# Binder side chains at the surface of an AraC effector-binding domain

The target is an AraC effector-binding domain-containing protein from the Rhizobium/Agrobacterium group.

Target sequence: MEDLSPRIVGSPSMLMAVITREYAMGEIDGIPAQWQEFNRLYGALEDTVGDVAYGICTHEDGKDGHFNYHTAIEIAEPSSLLPAGFTFLSLPARVYAVFTLDGHVSGIPPLVQRIFTEWLPASGFRHGAFPDMLERYDERFDPKTGTGITEIWIPIES

Starting binder sequence: SEEERIERLRKAFELLIEKAKEKGFDEETIENLEEMKEMLVNGEIPPSHARVIFPAYYLYVYR

Here is the predicted structure of the unmutated complex.
Amino acid sequence: MEDLSPRIVGSPSMLMAVITREYAMGEIDGIPAQWQEFNRLYGALEDTVGDVAYGICTHEDGKDGHFNYHTAIEIAEPSSLLPAGFTFLSLPARVYAVFTLDGHVSGIPPLVQRIFTEWLPASGFRHGAFPDMLERYDERFDPKTGTGITEIWIPIES
Amino acid sequence: SEEERIERLRKAFELLIEKAKEKGFDEETIENLEEMKEMLVNGEIPPSHARVIFPAYYLYVYR
Repeated sequence: MEDLSPRIVGSPSMLMAVITREYAMGEIDGIPAQWQEFNRLYGALEDTVGDVAYGICTHEDGKDGHFNYHTAIEIAEPSSLLPAGFTFLSLPARVYAVFTLDGHVSGIPPLVQRIFTEWLPASGFRHGAFPDMLERYDERFDPKTGTGITEIWIPIES
Repeated sequence: SEEERIERLRKAFELLIEKAKEKGFDEETIENLEEMKEMLVNGEIPPSHARVIFPAYYLYVYR
């Protein structure tokens, strides 16, 4: 088994323009369509910061068995003129453990499983409260093939 | 209560495993999900870790 060796990255706060959907754990068949919708619409956004797409996982207390998934791009400042379907999501400044996947995105689930069952328990860190996790897709990732470099960002606290 | 939280997540794992079987995911993937469910039930991982793993299993898109 290959040892996991993340980068530790301090990140300033980020303001995201997002399309958000709620899913029951085990009923996540809608995520591909969510990405298709996001990819069709995000070009109408103004003031985007770079060209990096994020998949952001969050949850609400009291809604065990459910999570929110946000398809996201960073924006520089709020605007009252968001295209239909978008809302804002503010990510606070956080320290992240950043893991890299080189390959097809089908490798994300087993990587995340190893992070939370092997790496994090042995790391001395605690999982940060918010966001639960980021998937980061930059130009090294090819959305047509689902391959390339993907980063998994896990918030951590001492 | 923590017991109620664990039970809800255990049920969520069972649903996810059933869905993965329906989609024809390989035995290794099914075994990994079963193992994680057991780790949760046995107290080997906390509920907060188990709940984060679920969204990563959007297997339908990437198989």

All structures and binding outcomes described here are computed predictions, not measurements.

## The third helix and its surroundings

The first candidate is R8M/R51F/I53M/Y57F. Binder R8 forms a salt bridge with target D64, R51 hydrogen-bonds to the target's H66 backbone, and I53 and Y57 meet target P109, V112 and Q113. Bearing these changes, the binder is predicted to bind less strongly than the starting design. No reliable pose emerges, so the cause is unresolved.

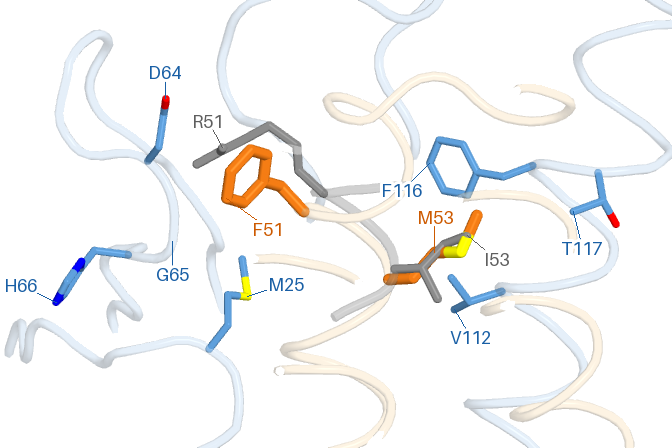
R51F and I53M near target M25, H66, V112 and F116, with old side chains gray, new ones orange and target residues blue. The close-ups each come from a single predicted structure, whose polar contacts are dashed; the text counts only contacts that most of the models share.

R51I/F54Q replaces two binder residues that rest on target M25. The prediction is a regression from the running best, still the starting design. The pose is again uncertain, although isoleucine cannot supply arginine's side-chain hydrogen bond.

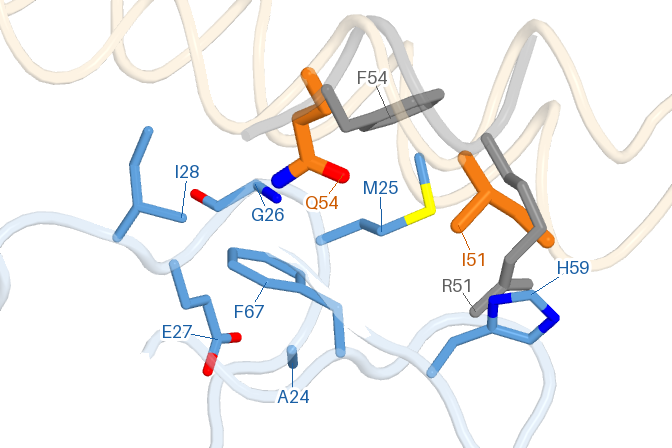
R51I and F54Q near target M25, H59 and F67.

I30V/L59H changes binder I30, which has no steady target contact, and L59, which grazes target P109. Predicted binding improves, and both changes are carried forward. Binder Y60 gains contact with target S106, but neither new residue steadily touches the target, leaving the gain largely unexplained.

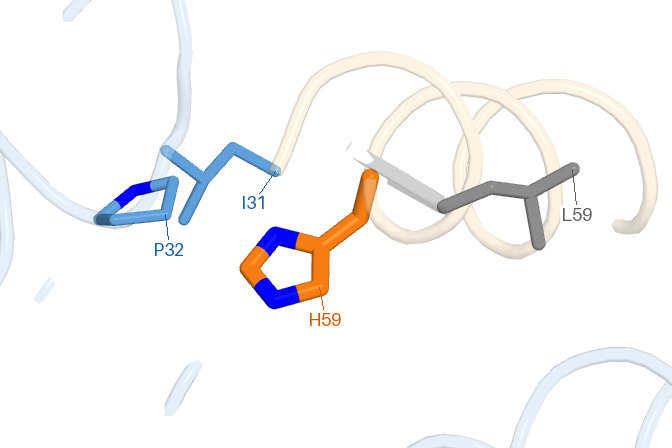
L59H near target I31 and P32, with the old binder laid onto the new pose.

In R8K/P55H/Y57E/Y60W, the outgoing R8 touches target D64, P55 touches target C57 and F67, and both tyrosines meet target P109. The variant's predicted affinity decreases. The replacements retain these contacts and W60 adds target H104 and V105, but binder R51 loses its bond to the target's H66 backbone, which may outweigh the extra packing.

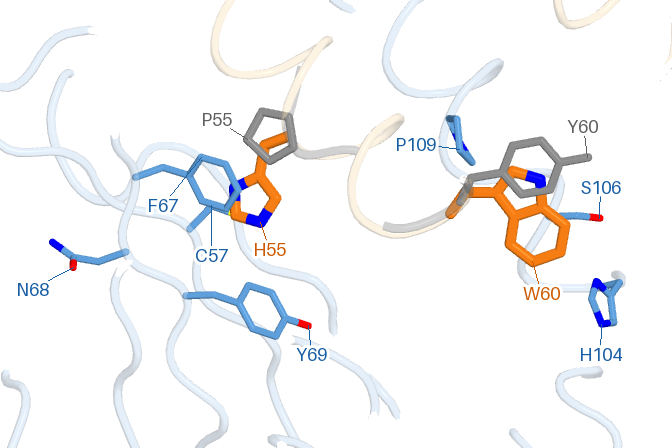
Y60W and P55H near target C57, F67, H104, S106 and P109.

## The first helix and the contacts around target Q113

R5Q replaces a binder arginine that forms a salt bridge with target D64. The modeled complex suggests much tighter binding, and this candidate becomes the running best. Q5 still lies against D64, while binder Y58 gains a hydrogen bond to target E135. The salt bridge appears dispensable, and the benefit may be indirect.

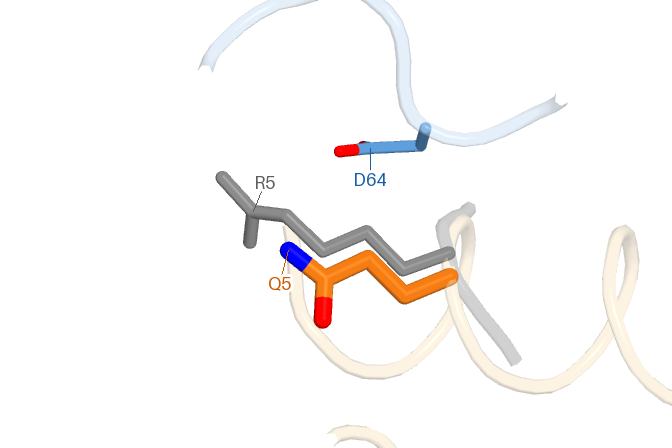
R5Q beside target D64.

A12K/M36L alters binder A12, against target M25, and M36, against target Q113 and T117. With these changes, the binder is predicted to bind far less strongly. K12 reaches target G65, L36 only brushes its partners, and the pose shifts. Added bulk at position 12 or shorter reach at 36 could be responsible.

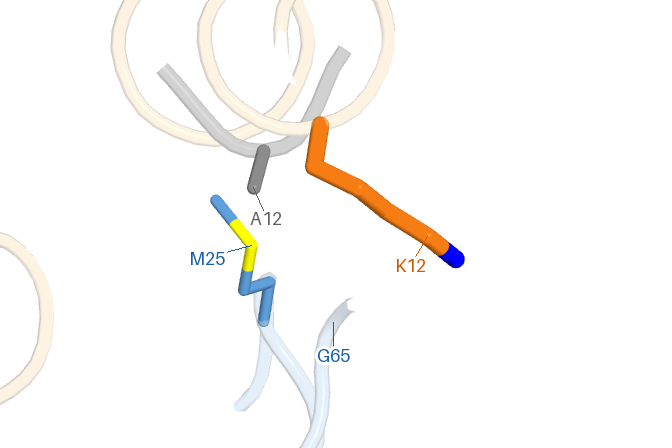
A12K beside target M25 and G65.

In Q5D/A12V/L33I/Y57R, the old residues touch target D64, M25, Q113 (lightly) and P109, respectively. The computed result is a large regression from the running best. In a shifted pose, D5 and I33 lack steady contacts, V12 moves to target D64 and G65, and R57 only grazes the target. Repulsion between D5 and target D64 may contribute, as may lost aromatic packing.

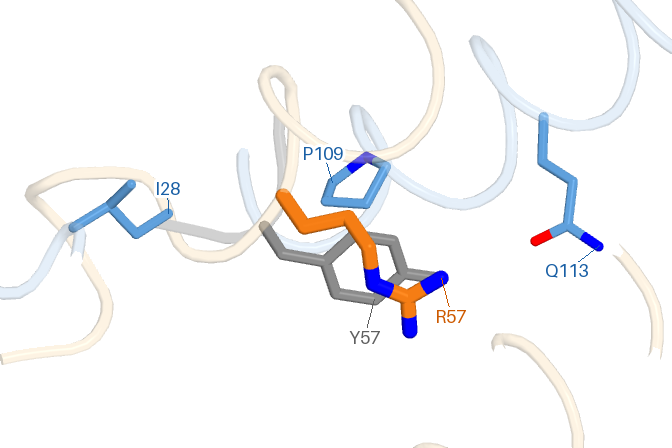
Y57R near target I28, P109 and Q113.

Q5R/M36S/I53F/Y60S changes the binder's Q5 beside target D64 and three residues lining the target helix from S106 to T117. Predicted binding worsens sharply. R5 still touches D64, S36 hydrogen-bonds to target Q113 and F53 reaches target F116, but S60 scarcely makes contact. The serines probably cover too little surface, and Q5R undoes an earlier gain.

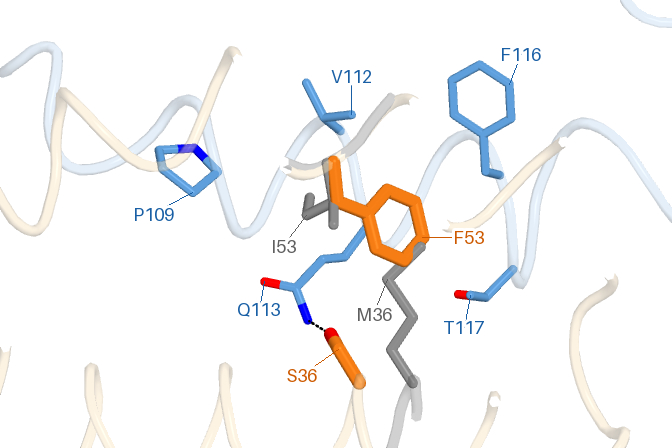
I53F and M36S near target V112, Q113, F116 and T117.

## The third helix against the target's strands

H59L replaces the binder histidine that, in the running best, touches target V105 and I108 and hydrogen-bonds to target E135 and Y137. The variant's predicted affinity falls greatly. Leucine contacts only target W35 and cannot make those bonds, suggesting that a polar ring suits this position.

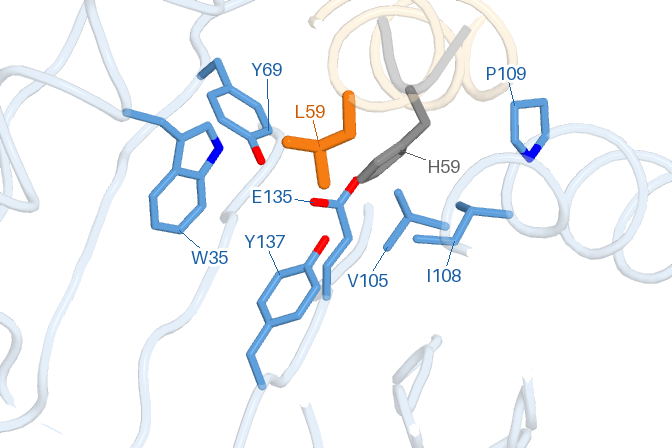
Binder H59L near target W35, V105, I108, E135 and Y137.

R51L removes the binder arginine that touches target M25 and H59 and bonds to the target's H66 backbone. The modeled complex suggests much looser binding. Leucine keeps only the M25 contact and the pose shifts, so arginine's long, polar-tipped side chain probably helps position the helix.

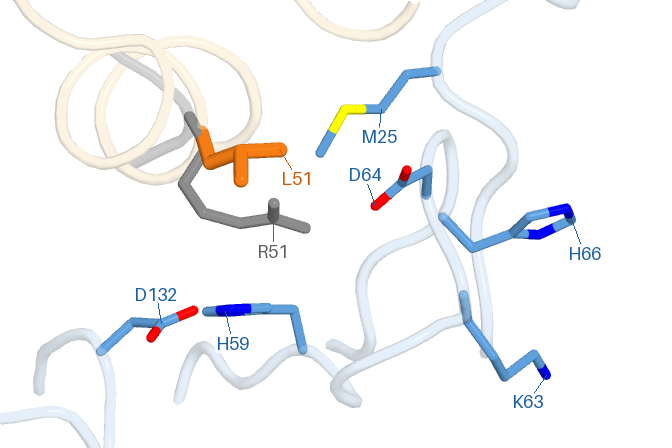
R51L near target M25, H59, H66 and D132.

In I53V/P55Q/A56Q/Y58F, binder I53 and A56 start against target V112, P55 touches target C57 and F67, and Y58 hydrogen-bonds to target W35, Y69 and E135. Bearing these changes, the binder is predicted to bind far more strongly, and all four are carried forward.

The pose shifts, bringing V53 to target F116, Q56 to target P109 and M133, and F58 to target Y23 and F67. Q55 keeps proline's contacts and adds a hydrogen bond to the target's N68 backbone. Removing a proline may also ease helix formation, but no single change can be credited.

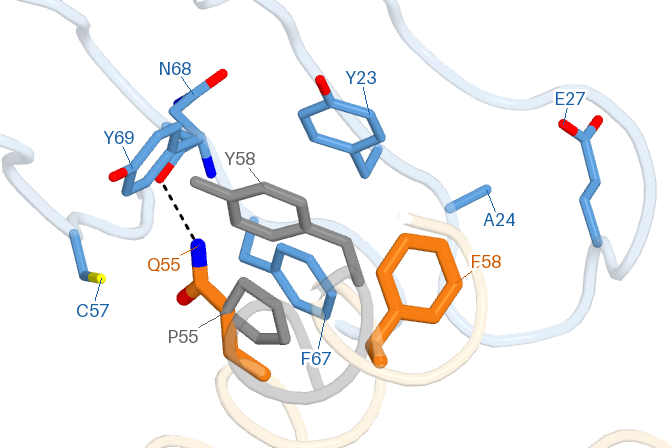
Y58F and P55Q near target Y23, C57, F67 and N68, with the old binder laid onto the new pose.

## Along the target helix

V53N/Y60K replaces binder V53, against target V112, Q113 and F116, and Y60, against target S106 and P109. The prediction is a large step back from the running best. N53 bonds to the Q113 backbone but leaves F116, and K60 keeps only P109. The new bond probably cannot repay the lost nonpolar packing.

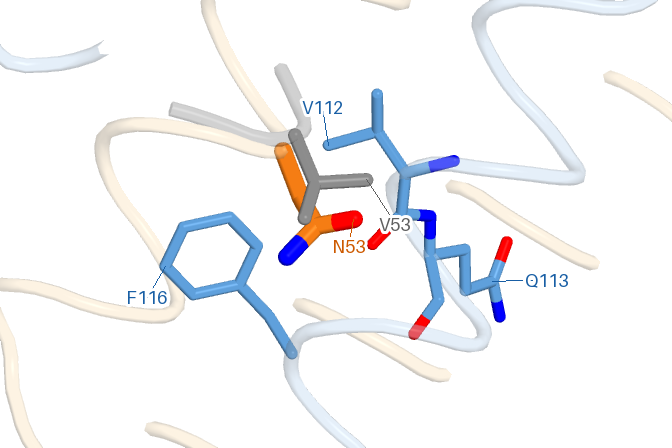
V53N beside target V112, Q113 and F116.

M39I changes a binder methionine resting on target T117. Predicted binding holds about steady, and the running best keeps M39. Isoleucine also touches T117, suggesting that either hydrophobic shape serves.

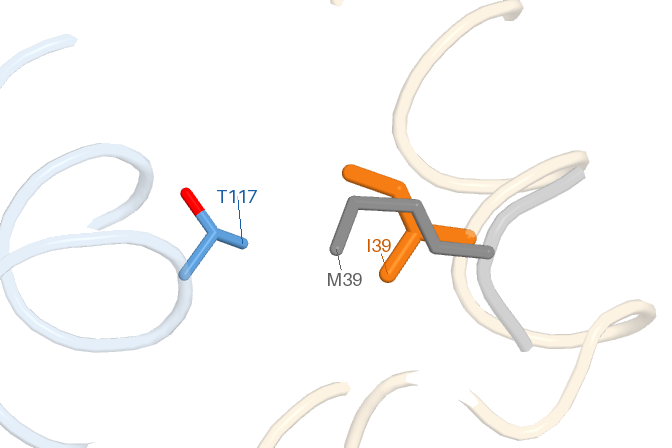
M39I beside target T117.

## Around target F67 and M25

Q55L/F58Y alters two binder residues touching target F67, of which Q55 also bonds to the target's N68 backbone. The variant's expected affinity decreases. Y58 gains a bond to the target's E27 backbone, while L55 keeps its packing but loses the N68 bond. That loss, or the cost of accommodating a hydroxyl, may explain the result.

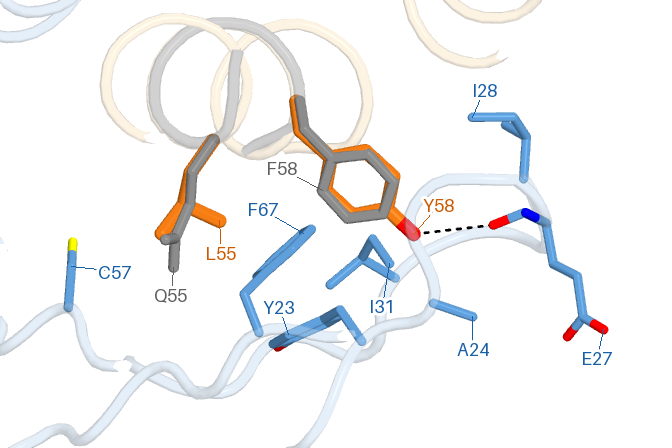
F58Y and Q55L near target Y23, E27, C57 and F67.

In Q5I/V53Q/F54L/R63K, binder Q5 starts on target D64, V53 on target V112, Q113 and F116, and F54 on target M25 and F67; R63 has no steady partner. The modeled complex suggests much weaker binding. I5 retains D64 and K63 reaches target P32, but Q53 keeps only Q113 and L54 only M25. Reduced hydrophobic packing is a plausible cause.

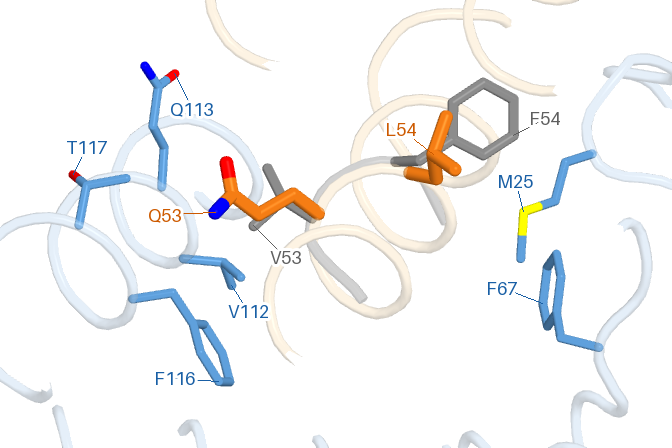
V53Q and F54L near target M25, F67, V112, Q113 and F116.

N32F/Q55P replaces binder residues that hydrogen-bond with target Q113 and N68, respectively. With this pair, the binder is predicted to bind far less strongly. No dependable pose emerges. Proline cannot donate a hydrogen bond and may distort the helix, although earlier designs accommodate it and N32F may share the responsibility.

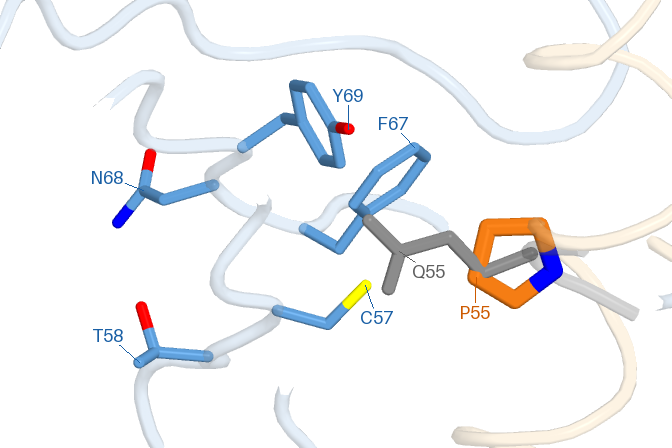
Q55P near target C57, F67 and N68.

In R8K/L9M/R51Y/F54L, the outgoing R8 touches target D64 and G65, the other three touch target M25, and R51 now forms a salt bridge with target D132. The computed outcome is a regression from the running best. K8 only brushes D64, M9 has no steady contact, and L54 loses target F67. Y51 bonds to the target's H66 backbone but lacks the salt bridge, so several losses probably add up.

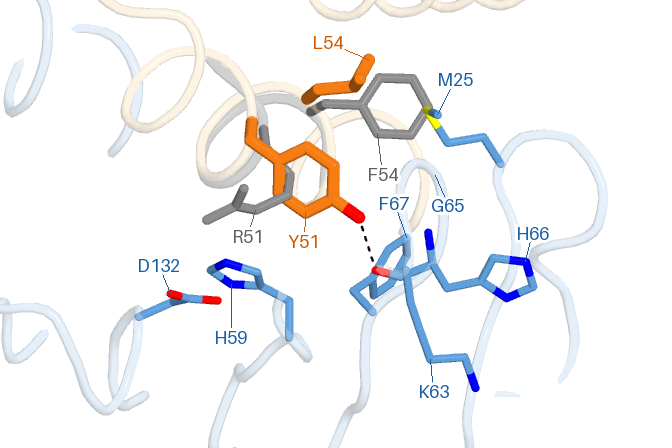
R51Y and F54L near target M25, H59, H66, F67 and D132.

## The interface as a whole

The best design carries R5Q/I30V/I53V/P55Q/A56Q/Y58F/L59H. Its interface is confidently modeled, and it is predicted to bind far better than the starting design.

Final binder sequence: SEEEQIERLRKAFELLIEKAKEKGFDEETVENLEEMKEMLVNGEIPPSHARVVFQQYFHYVYR

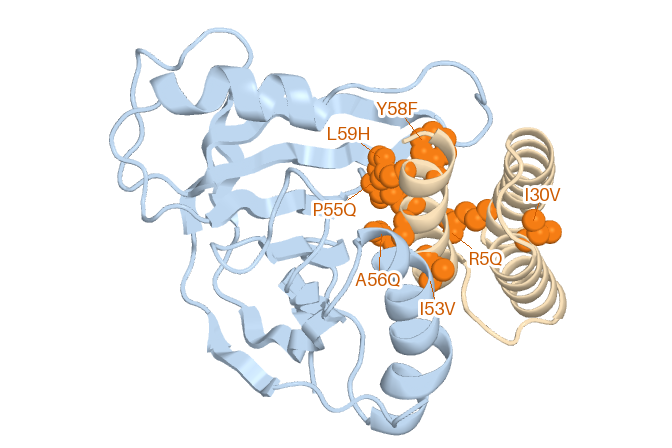
The final complex, with the target pale blue, the binder pale orange and side chains that differ from the start as orange spheres.

The predictions favor an interface carried mainly by the binder's third helix. Single changes give the clearest evidence: arginine over leucine at 51, near target H59 and D132; histidine over leucine at 59, which finally rests on target Y23 and Y69; and, on the first helix, glutamine over arginine at 5, beside target D64.

Combined changes suggest, less certainly, a compact branched hydrophobe at binder position 53 against target V112 and F116, and phenylalanines at 54 and 58 around target F67. They also favor glutamines at 55 and 56, reaching the target's N68 backbone and M133, and tyrosines at 57 and 60 over target P109. In the supporting helices, the best design keeps alanine at 12 and methionine at 36, while 39 accepts methionine or isoleucine.

The same combined changes argue against polar residues at binder position 53, bulk at 12 and shorter side chains at 36, 54 or 60. Across these predictions, an added hydrogen bond is no assurance of improvement, particularly when hydrophobic packing is lost alongside it.